# Antibody variants against a DUF1659 protein

The target is a DUF1659 domain-containing protein from Jeotgalibacillus. The site on it spans a helix, neighbouring strands and loops, and the binder is an antibody Fv.

Target sequence: MAVSYVSDVKLRLVFEDGLKQDGTPVLKRKTLSRIRFAATADQLHNTAQALSSLCSYSLIDTERVETSGIQPF

Starting Fv: VH: EVQLVQSGAEVKKPGSSVKVSCKASGGIFSNYAYSWVRQAPGQGLEWMGVILLKKGFTNYAQKFQGRVTITADESTSTAYMELSSLRSEDTAVYYCAREDWIKETIDYWGQGTLVTVSS VL: NFMLTQPHSVSESPGKTVTISCTRSSGDDVPGPIQWYQQRPGSAPTTVIYEDDERPSGVPDRFSGSIDSSSNSASLTISGLKTEDEADYYCQSLDVSNLAFVFGGGTKLTVL

A model of the two together, with the target as the first chain:
């Protein structure tokens, strides 16, 4: 038997900086590390929105990135 | 190369205003946030506020709210900080600084402008 | 709203290692990364560490940054200490709630 546990949480902001020649967006990412495991989606959303006001690029996505360890009993 | 060149030292009387300029080179001026940070003699760094022209964004530290005005002129690539109702406690070196918003850090500093407030 | 607390001064001999601490007054669900600035007398500050542990180009690898989340603190470590490292050092973070930079009080490093 094995168990899963959250070992890390990151907040990733995805910004658009125009389009590539093939018409797909040029993406830029900012990642905030060591996010508290209990941080809610509302808190992460509000953080991303606030940070985007300091940024000349357009925020197009906000991601919670979890890493989970898997250990046997 | 990126350079931030500030206006020269000023001597002011209490109750007056000072306006310090910061001319930036390198990159598209309106795409960067510019902060103002001051340092009184023998003291630490104190953040005053920021401007980002492309977003029409300004923000001020609560301590300076009502006395500080930060503006910018894209045509001259120059940011300005004006501090009114000067007191002797406002004697400090005033730095402009360009922020790297992705790193949430200052990547270039101006040389500093000494403002002396004396009676 | 938080404060960053640094020791007022630290000293160490050339060739040795020194660590400067930076303690955040409260824990946040989304803490901003820590930057470190060096300021020599009469000069503007320069960045020596950003994003907790990254070095700008031109900064020697004897400068390193680290985070201890359990104590809500950051550290700047300078190994192989040189007399030219004698300066004031400031930590800084973004207060996301207020969109404002917060600086620590500064630490004077003396190299004896």
């Amino acid at each position: 038997m094995a168990v899963s546990y959250v070992s890390d949480v990151k907040l990733r902001l995805v910004f658009e900086d125009g389009l590539k020649q093939d018409g797909t967006p040029v993406l830029k990412r900012k990642t905030l590390s060591r996010i508290r495991f209990a941080a809610t989606a509302d808190q992460l959303h509000n953080t991303a929105q606030a940070l985007s006001s300091l940024c000349s690029y357009s925020l197009i996505d906000t991601e919670r990135v979890e890493t989970s360890g898997i250990q046997p009993f | 190369e990126v350079q931030l060149v500030q206006s020269g030292a000023e001597v002011k009387k209490p109750g007056s205003s000072v306006k310090v300029s910061c001319k930036a080179s390198g990159g598209i001026f309106s795409n960067y946030a510019y902060s103002w940070v001051r340092q009184a003699p023998g003291q630490g760094l104190e953040w005053m506020g920021v401007i980002l022209l492309k977003k029409g964004f300004t923000n001020y530290a609560q301590k300076f709210q009502g006395r500080v005005t930060i503006t910018a002129d894209e045509s001259t690539s120059t940011a300005y900080m004006e501090l009114s109702s000067l007191r002797s406690e406002d004697t400090a070196v005033y730095y402009c600084a360009r922020e790297d918003w992705i790193k949430e850090t200052i990547d270039y500093w101006g040389q500093g402008t000494l403002v002396t407030v004396s009676s | 709203n938080f404060m960053l607390t640094q020791p007022h001064s630290v000293s160490e001999s050339p060739g040795k290692t020194v660590t400067i601490s930076c303690t955040r007054s409260s824990g946040d669900d989304v803490p901003g990364p820590i930057q470190w600035y060096q300021q020599r007398p009469g000069s503007a500050p320069t960045t020596v560490i950003y994003e907790d542990d990254e070095r700008p180009s031109g900064v020697p690898d004897r400068f390193s940054g680290s985070i201890d989340s359990s104590s809500n603190s950051a550290s700047l470590t300078i190994s192989g200490l040189k007399t030219e490292d004698e300066a004031d050092y400031y930590c800084q973070s973004l207060d996301v709630s207020n969109l404002a930079f917060v600086f620590g009080g500064g630490t004077k490093l003396t190299v004896l």

All structures and binding outcomes here are computed estimates, and none has been measured. Numbering runs sequentially along each chain rather than following an antibody scheme. Each step modifies the best design so far, called the incumbent.

## 1. Heavy-chain Trp101→Phe

Trp101 in CDR-H3 rests against target Phe15, Leu54 and Cys55. What does a smaller aromatic ring do?

Result: Predicted affinity increases greatly, and this variant becomes the incumbent. Phe101 meets target Lys30, Leu51, Leu54 and Cys55, while heavy-chain Ile102 reaches target Lys28 but loses a backbone hydrogen bond to Lys30. The smaller ring probably fits better between helix and strand.

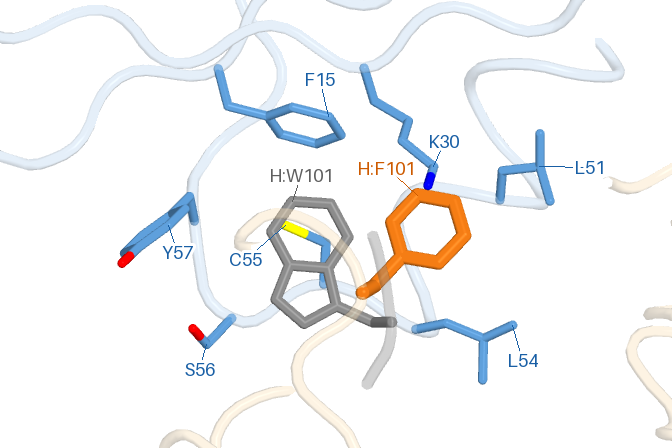
Heavy-chain Trp101→Phe, old side chain gray and new orange, with target residues including Phe15, Lys30, Leu51 and Leu54 in blue. In every panel, a dashed line is a polar contact in that particular model; some don't hold up in repeat predictions, and the text doesn't count them.

## 2. Light-chain Gly32→Ala and Asp52→Pro

Gly32 in CDR-L1 grazes target Arg34, with which Asp52 in CDR-L2 forms a salt bridge. How do two nonpolar replacements fare?

Result: The pair scores below the incumbent and is dropped. Neither new residue keeps a stable target contact, and light-chain Val30 leaves target Leu32. The missing salt bridge is a plausible cause, though neither change is tested alone.

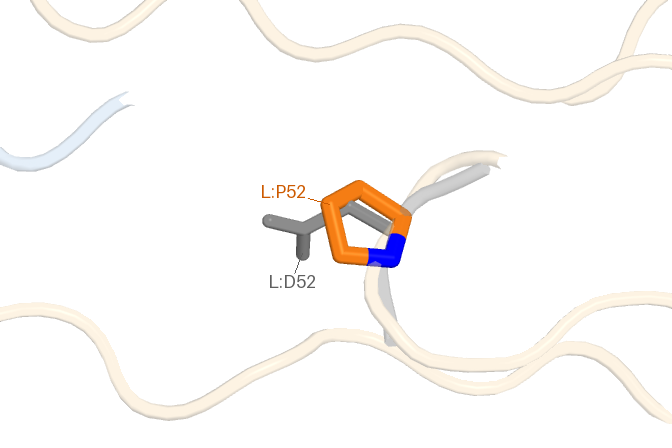
Light-chain Asp52→Pro, with the old binder overlaid on the new pose and no target residue near enough to draw.

## 3. Heavy-chain Ile102→Ala and Glu104→Gln

In CDR-H3, Ile102 touches target Phe15, Lys28, Lys30, Cys55 and Tyr57, and Glu104 pairs with the charge of Lys30. What follows from trimming one and neutralising the other?

Result: Predicted affinity decreases, so the incumbent stays. Ala102 only brushes target Lys30, and Gln104 lies against it without a salt bridge. Lost packing at 102 may be responsible, but the two effects are not separated.

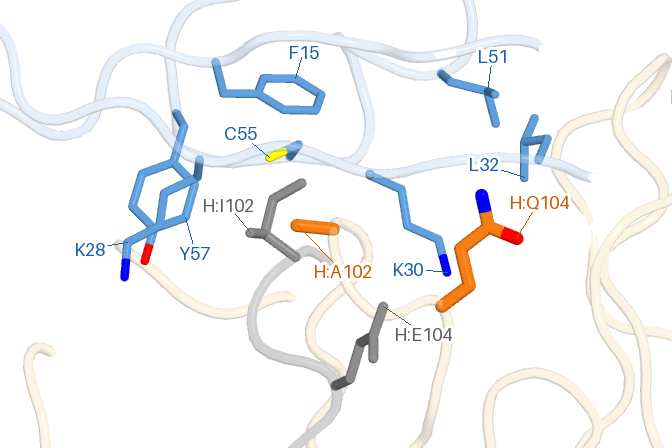
Heavy-chain Ile102→Ala and Glu104→Gln near target Phe15, Lys28, Lys30 and Tyr57.

## 4. Light-chain Gly32→Lys and Asp52→Asn

Gly32 skims target Arg34, and Asp52 offers it an opposite charge. How do a lysine and a neutral amide compare?

Result: The variant is far inferior by the score and is discarded. No reliable pose emerges, so its contacts are unknown. Adding positive charge while removing negative charge beside an arginine may be unfavourable.

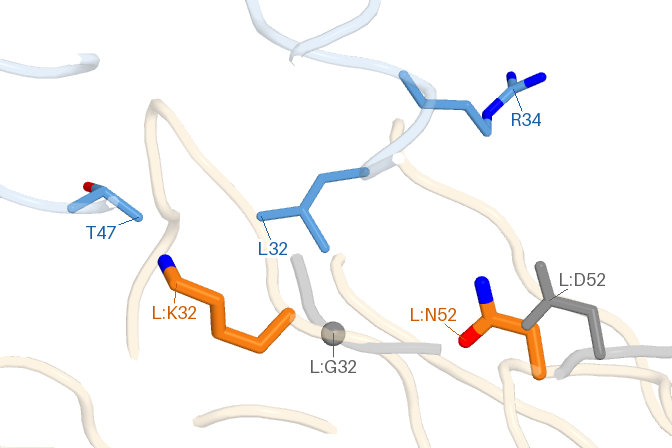
Light-chain Gly32→Lys and Asp52→Asn with target Leu32, Arg34 and Thr47.

## 5. Heavy-chain Phe101→Trp and light-chain Pro31→His

Phe101 contacts target Lys30, Leu51, Leu54 and Cys55, while Pro31 in CDR-L1 leans on target Arg34. What happens when tryptophan returns alongside a histidine?

Result: The combination underperforms badly in silico and is not kept. Trp101 touches target Leu13, Lys30 and Leu51, His31 makes only glancing contacts, and light-chain Asp29 loses its hold on target Arg36. Step 1 suggests that tryptophan bears part of the cost.

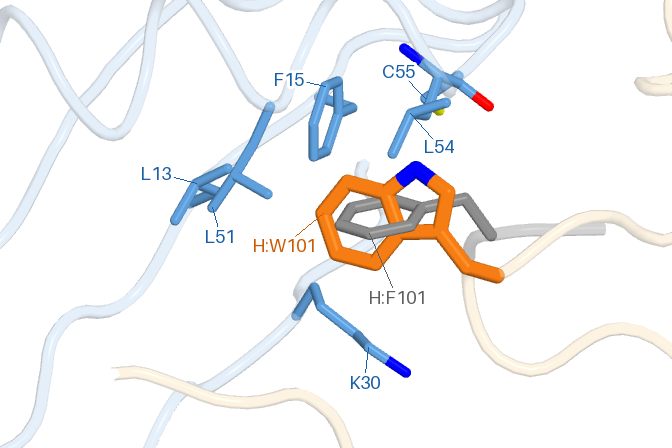
Heavy-chain Phe101→Trp among target Leu13, Phe15, Lys30, Leu51 and Leu54.

## 6. Heavy-chain Ile102→Phe

Ile102 sits among target Phe15, Lys28, Lys30, Cys55 and Tyr57. How does this patch take an aromatic ring?

Result: The change is expected to enhance affinity and is carried forward. Phe102 retains those neighbours and adds target Arg29, and heavy-chain Val50 now meets target Leu54. The ring likely covers the aromatic residues and the lysines' hydrocarbon stems more fully.

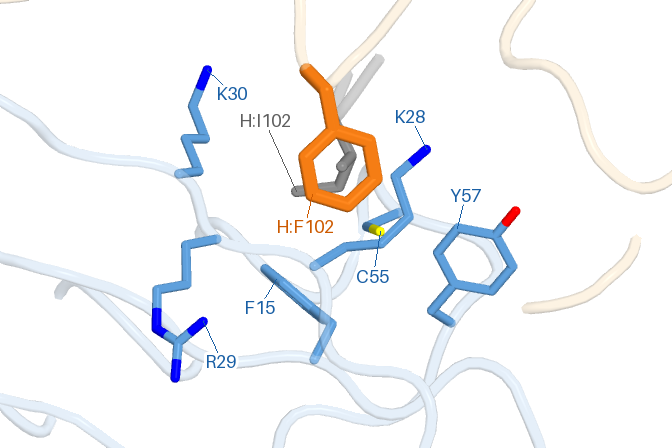
Heavy-chain Ile102→Phe with target Phe15, Lys28, Arg29, Lys30 and Tyr57.

## 7. Heavy-chain Leu52→Asn

Leu52 in CDR-H2 lies against target Leu54 and Cys55. What does a polar residue of similar size do?

Result: Predicted affinity is about unchanged, and the incumbent keeps leucine. Asn52 hydrogen-bonds to the backbone of target Ser53 and Cys55, while heavy-chain Asn31 loses packing against target Ser56. The new bonds seem to offset the lost packing.

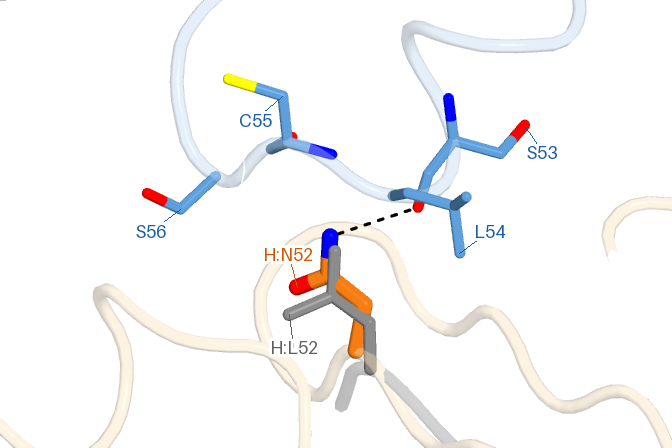
Heavy-chain Leu52→Asn beside target Ser53, Leu54, Cys55 and Ser56.

## 8. Heavy-chain Glu104→Leu

Glu104 both lies along target Lys30 and forms a salt bridge with it. How does a hydrophobic side chain compare?

Result: Leucine outperforms glutamate in silico and joins the incumbent. It still touches Lys30, without the salt bridge. The contacts alone do not explain the gain, though leucine may cost less to remove from water.

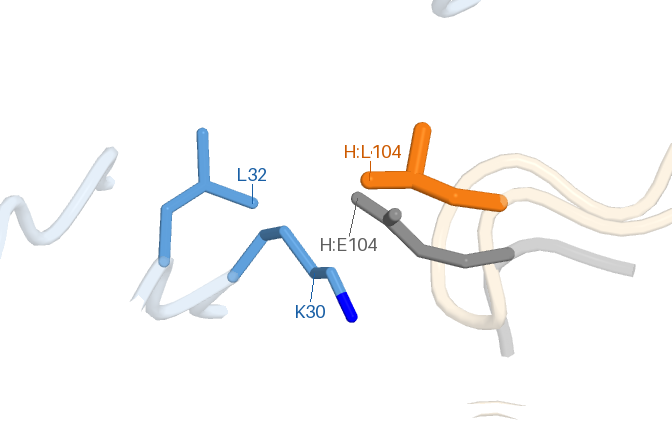
Heavy-chain Glu104→Leu with target Lys30 and Leu32.

## 9. Heavy-chain Ala33→Lys and Phe57→Tyr

Ala33 in CDR-H1 just reaches target Leu54, and Phe57 in CDR-H2 covers target Ser53 and Leu54. What comes of adding a charge and a hydroxyl?

Result: Predicted affinity decreases sharply, and both changes are dropped. Both new residues touch Leu54, but heavy-chain Val50 loses it, and heavy-chain Asn31 and Lys55 lose hydrogen bonds to target Ser56 and Tyr57, respectively. A long, charged residue may suit this nonpolar spot poorly, although tyrosine could contribute.

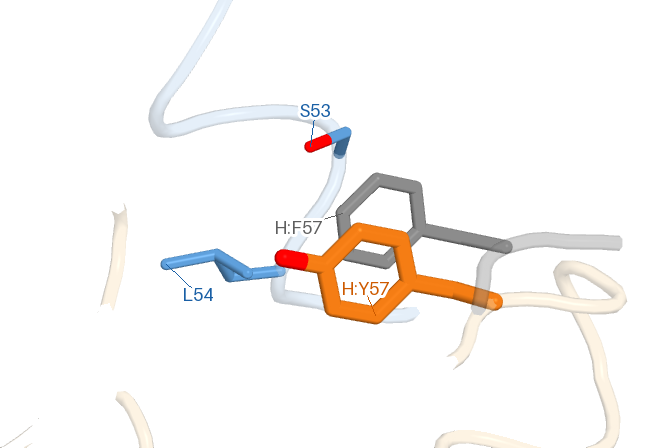
Heavy-chain Phe57→Tyr next to target Ser53 and Leu54.

## 10. Heavy-chain Leu52→Ser and Phe102→Tyr

Leu52 contacts target Leu54 and Cys55, while Phe102 spans target Phe15, Lys28 to Lys30, Cys55 and Tyr57. How do hydroxyl-bearing replacements fare?

Result: This variant scores far below the incumbent, which stands. The pose shifts: Ser52 hydrogen-bonds to the Cys55 backbone, Tyr102 bonds to Lys28 but loses most of the ring's packing, and heavy-chain Phe57 and Phe101 leave target Leu54. Either change might trigger the rearrangement.

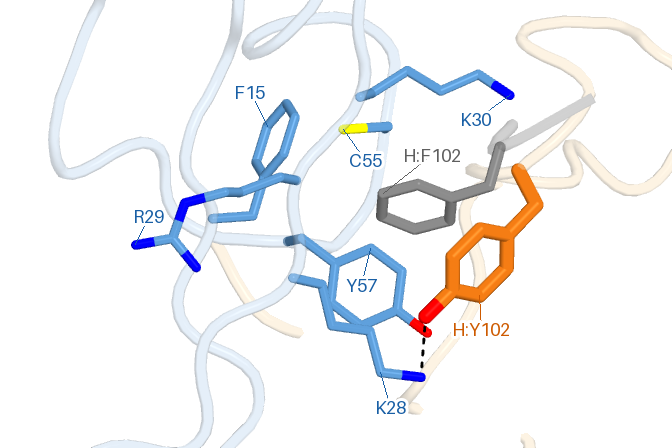
Heavy-chain Phe102→Tyr with target Phe15, Lys28, Lys30 and Tyr57.

## 11. Light-chain Pro31→Glu

Pro31 rests on target Arg34. What does a negative charge do here?

Result: The two designs score about level, so proline remains. Glu31 gains a salt bridge and a backbone hydrogen bond with Arg34, while light-chain Asp29 loses packing against target Arg36. That loss, or a more flexible loop, may cancel the benefit.

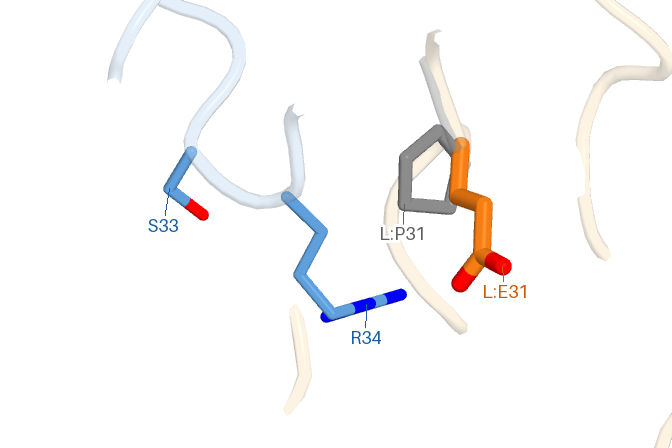
Light-chain Pro31→Glu beside target Ser33 and Arg34.

## 12. Heavy-chain Val50→Tyr

Val50 in CDR-H2 touches target Leu54. What is the effect of a much larger side chain?

Result: Tyrosine is expected to reduce affinity greatly and is set aside. It also touches Leu54, so the contacts offer no explanation. Crowding is one possibility.

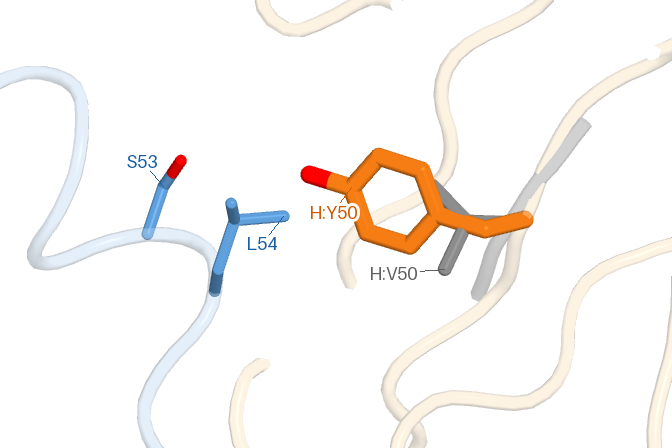
Heavy-chain Val50→Tyr near target Ser53 and Leu54.

## 13. Heavy-chain Leu52→Asn and Glu99→Phe

Leu52 sits against target Leu54 and Cys55, whereas Glu99 in CDR-H3 hardly reaches Leu54. How do an amide and an aromatic ring perform together?

Result: The pair is superior by the score and becomes the incumbent. Asn52 again bonds to the backbone of Ser53 and Cys55, and Phe99 settles against Leu54. Heavy-chain Leu104 also reaches target Leu32, while light-chain Pro31 leaves target Arg34. Because Asn52 alone is neutral in step 7, on an earlier incumbent, the gain probably comes from replacing a charge with a nonpolar ring beside Leu54.

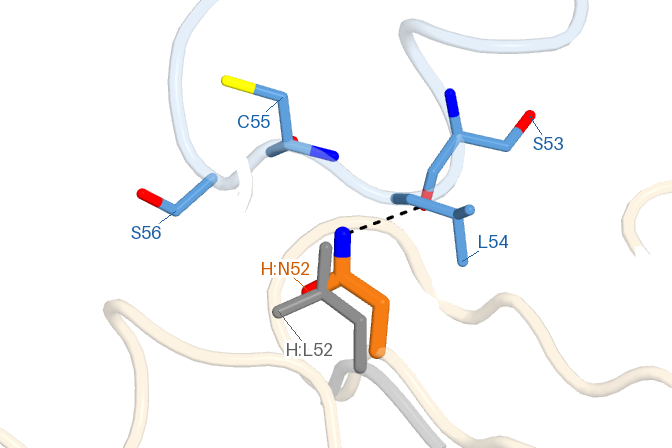
Heavy-chain Leu52→Asn with target Ser53, Leu54, Cys55 and Ser56.

## 14. Heavy-chain Asn52→Tyr

Asn52 hydrogen-bonds to the target backbone at Ser53 and Cys55. What happens with a ring in its place?

Result: Predicted affinity decreases steeply, so asparagine stays. Tyr52 contacts target Leu54, Cys55 and Ser56 and bonds to the Ser56 backbone, but heavy-chain Val50 and light-chain Leu94 lose Leu54. Its bulk probably disturbs the surrounding fit.

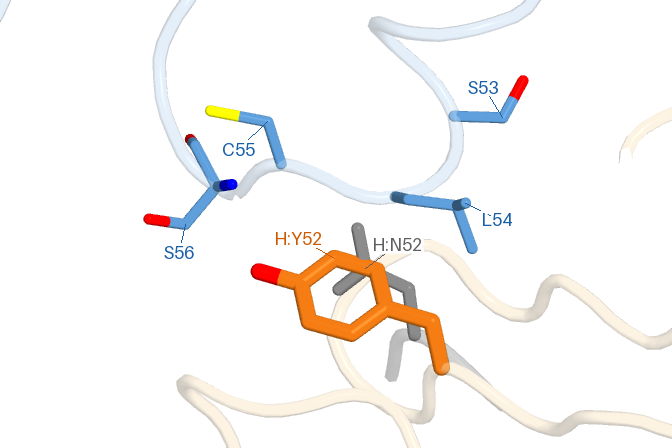
Heavy-chain Asn52→Tyr alongside target Ser53, Leu54, Cys55 and Ser56.

## 15. Heavy-chain Phe102→Val

Phe102 lies across target Phe15, Lys28, Arg29, Lys30, Cys55 and Tyr57. How does a small branched residue compare?

Result: Valine underperforms by a wide margin in silico, and phenylalanine is retained. Only the backbone hydrogen bond to Lys30 survives at this position, suggesting that valine is too short to fill the patch.

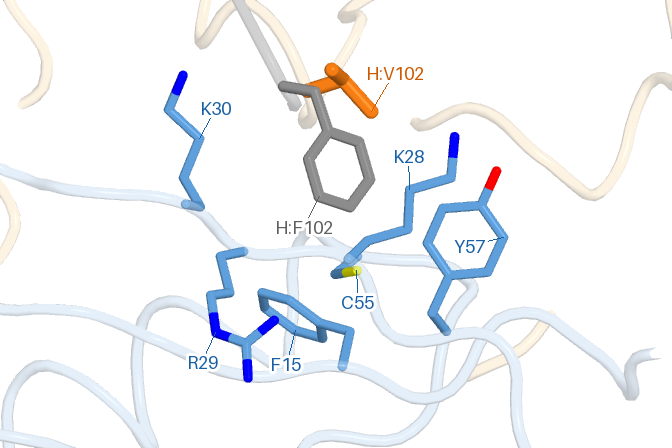
Heavy-chain Phe102→Val among target Phe15, Lys28, Lys30 and Tyr57.

## What the predictions favour

The best design overall comes from step 13 and scores far above the start. It carries heavy-chain Leu52→Asn, Glu99→Phe, Trp101→Phe, Ile102→Phe and Glu104→Leu.

Final Fv: VH: EVQLVQSGAEVKKPGSSVKVSCKASGGIFSNYAYSWVRQAPGQGLEWMGVINLKKGFTNYAQKFQGRVTITADESTSTAYMELSSLRSEDTAVYYCARFDFFKLTIDYWGQGTLVTVSS VL: NFMLTQPHSVSESPGKTVTISCTRSSGDDVPGPIQWYQQRPGSAPTTVIYEDDERPSGVPDRFSGSIDSSSNSASLTISGLKTEDEADYYCQSLDVSNLAFVFGGGTKLTVL

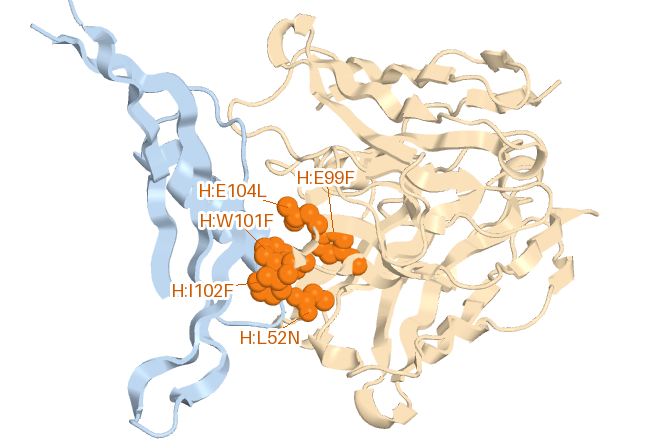
The final complex, target pale blue and binder pale orange, with side chains that differ from the start as orange spheres.

The predictions favour a hydrophobic CDR-H3. Phenylalanine suits heavy-chain 101 between helix and strand, 102 against target Phe15 and Lys28 to Lys30, and probably 99 beside target Leu54. At heavy-chain 104, leucine is preferred to a salt-bridging glutamate.

Target Leu54 is also surrounded by heavy-chain Val50 and Phe57 and light-chain Leu94 and Leu99. Modest size is favoured at heavy-chain 50 (valine) and 52 (leucine or asparagine). Polar contacts complete the modelled interface: heavy-chain Asn31 and Lys55 hydrogen-bond around target Ser56, and light-chain Asp29, Glu51 and Asp52 pair with target Arg36, Lys30 and Arg34, respectively.

The predictions disfavour tyrosine at heavy-chain 50 or 52, tryptophan at 101 and a small residue at 102. Paired changes also caution, less conclusively, against tyrosine at heavy-chain 102, removing light-chain Asp52, and placing lysine beside target Leu54 or Arg34.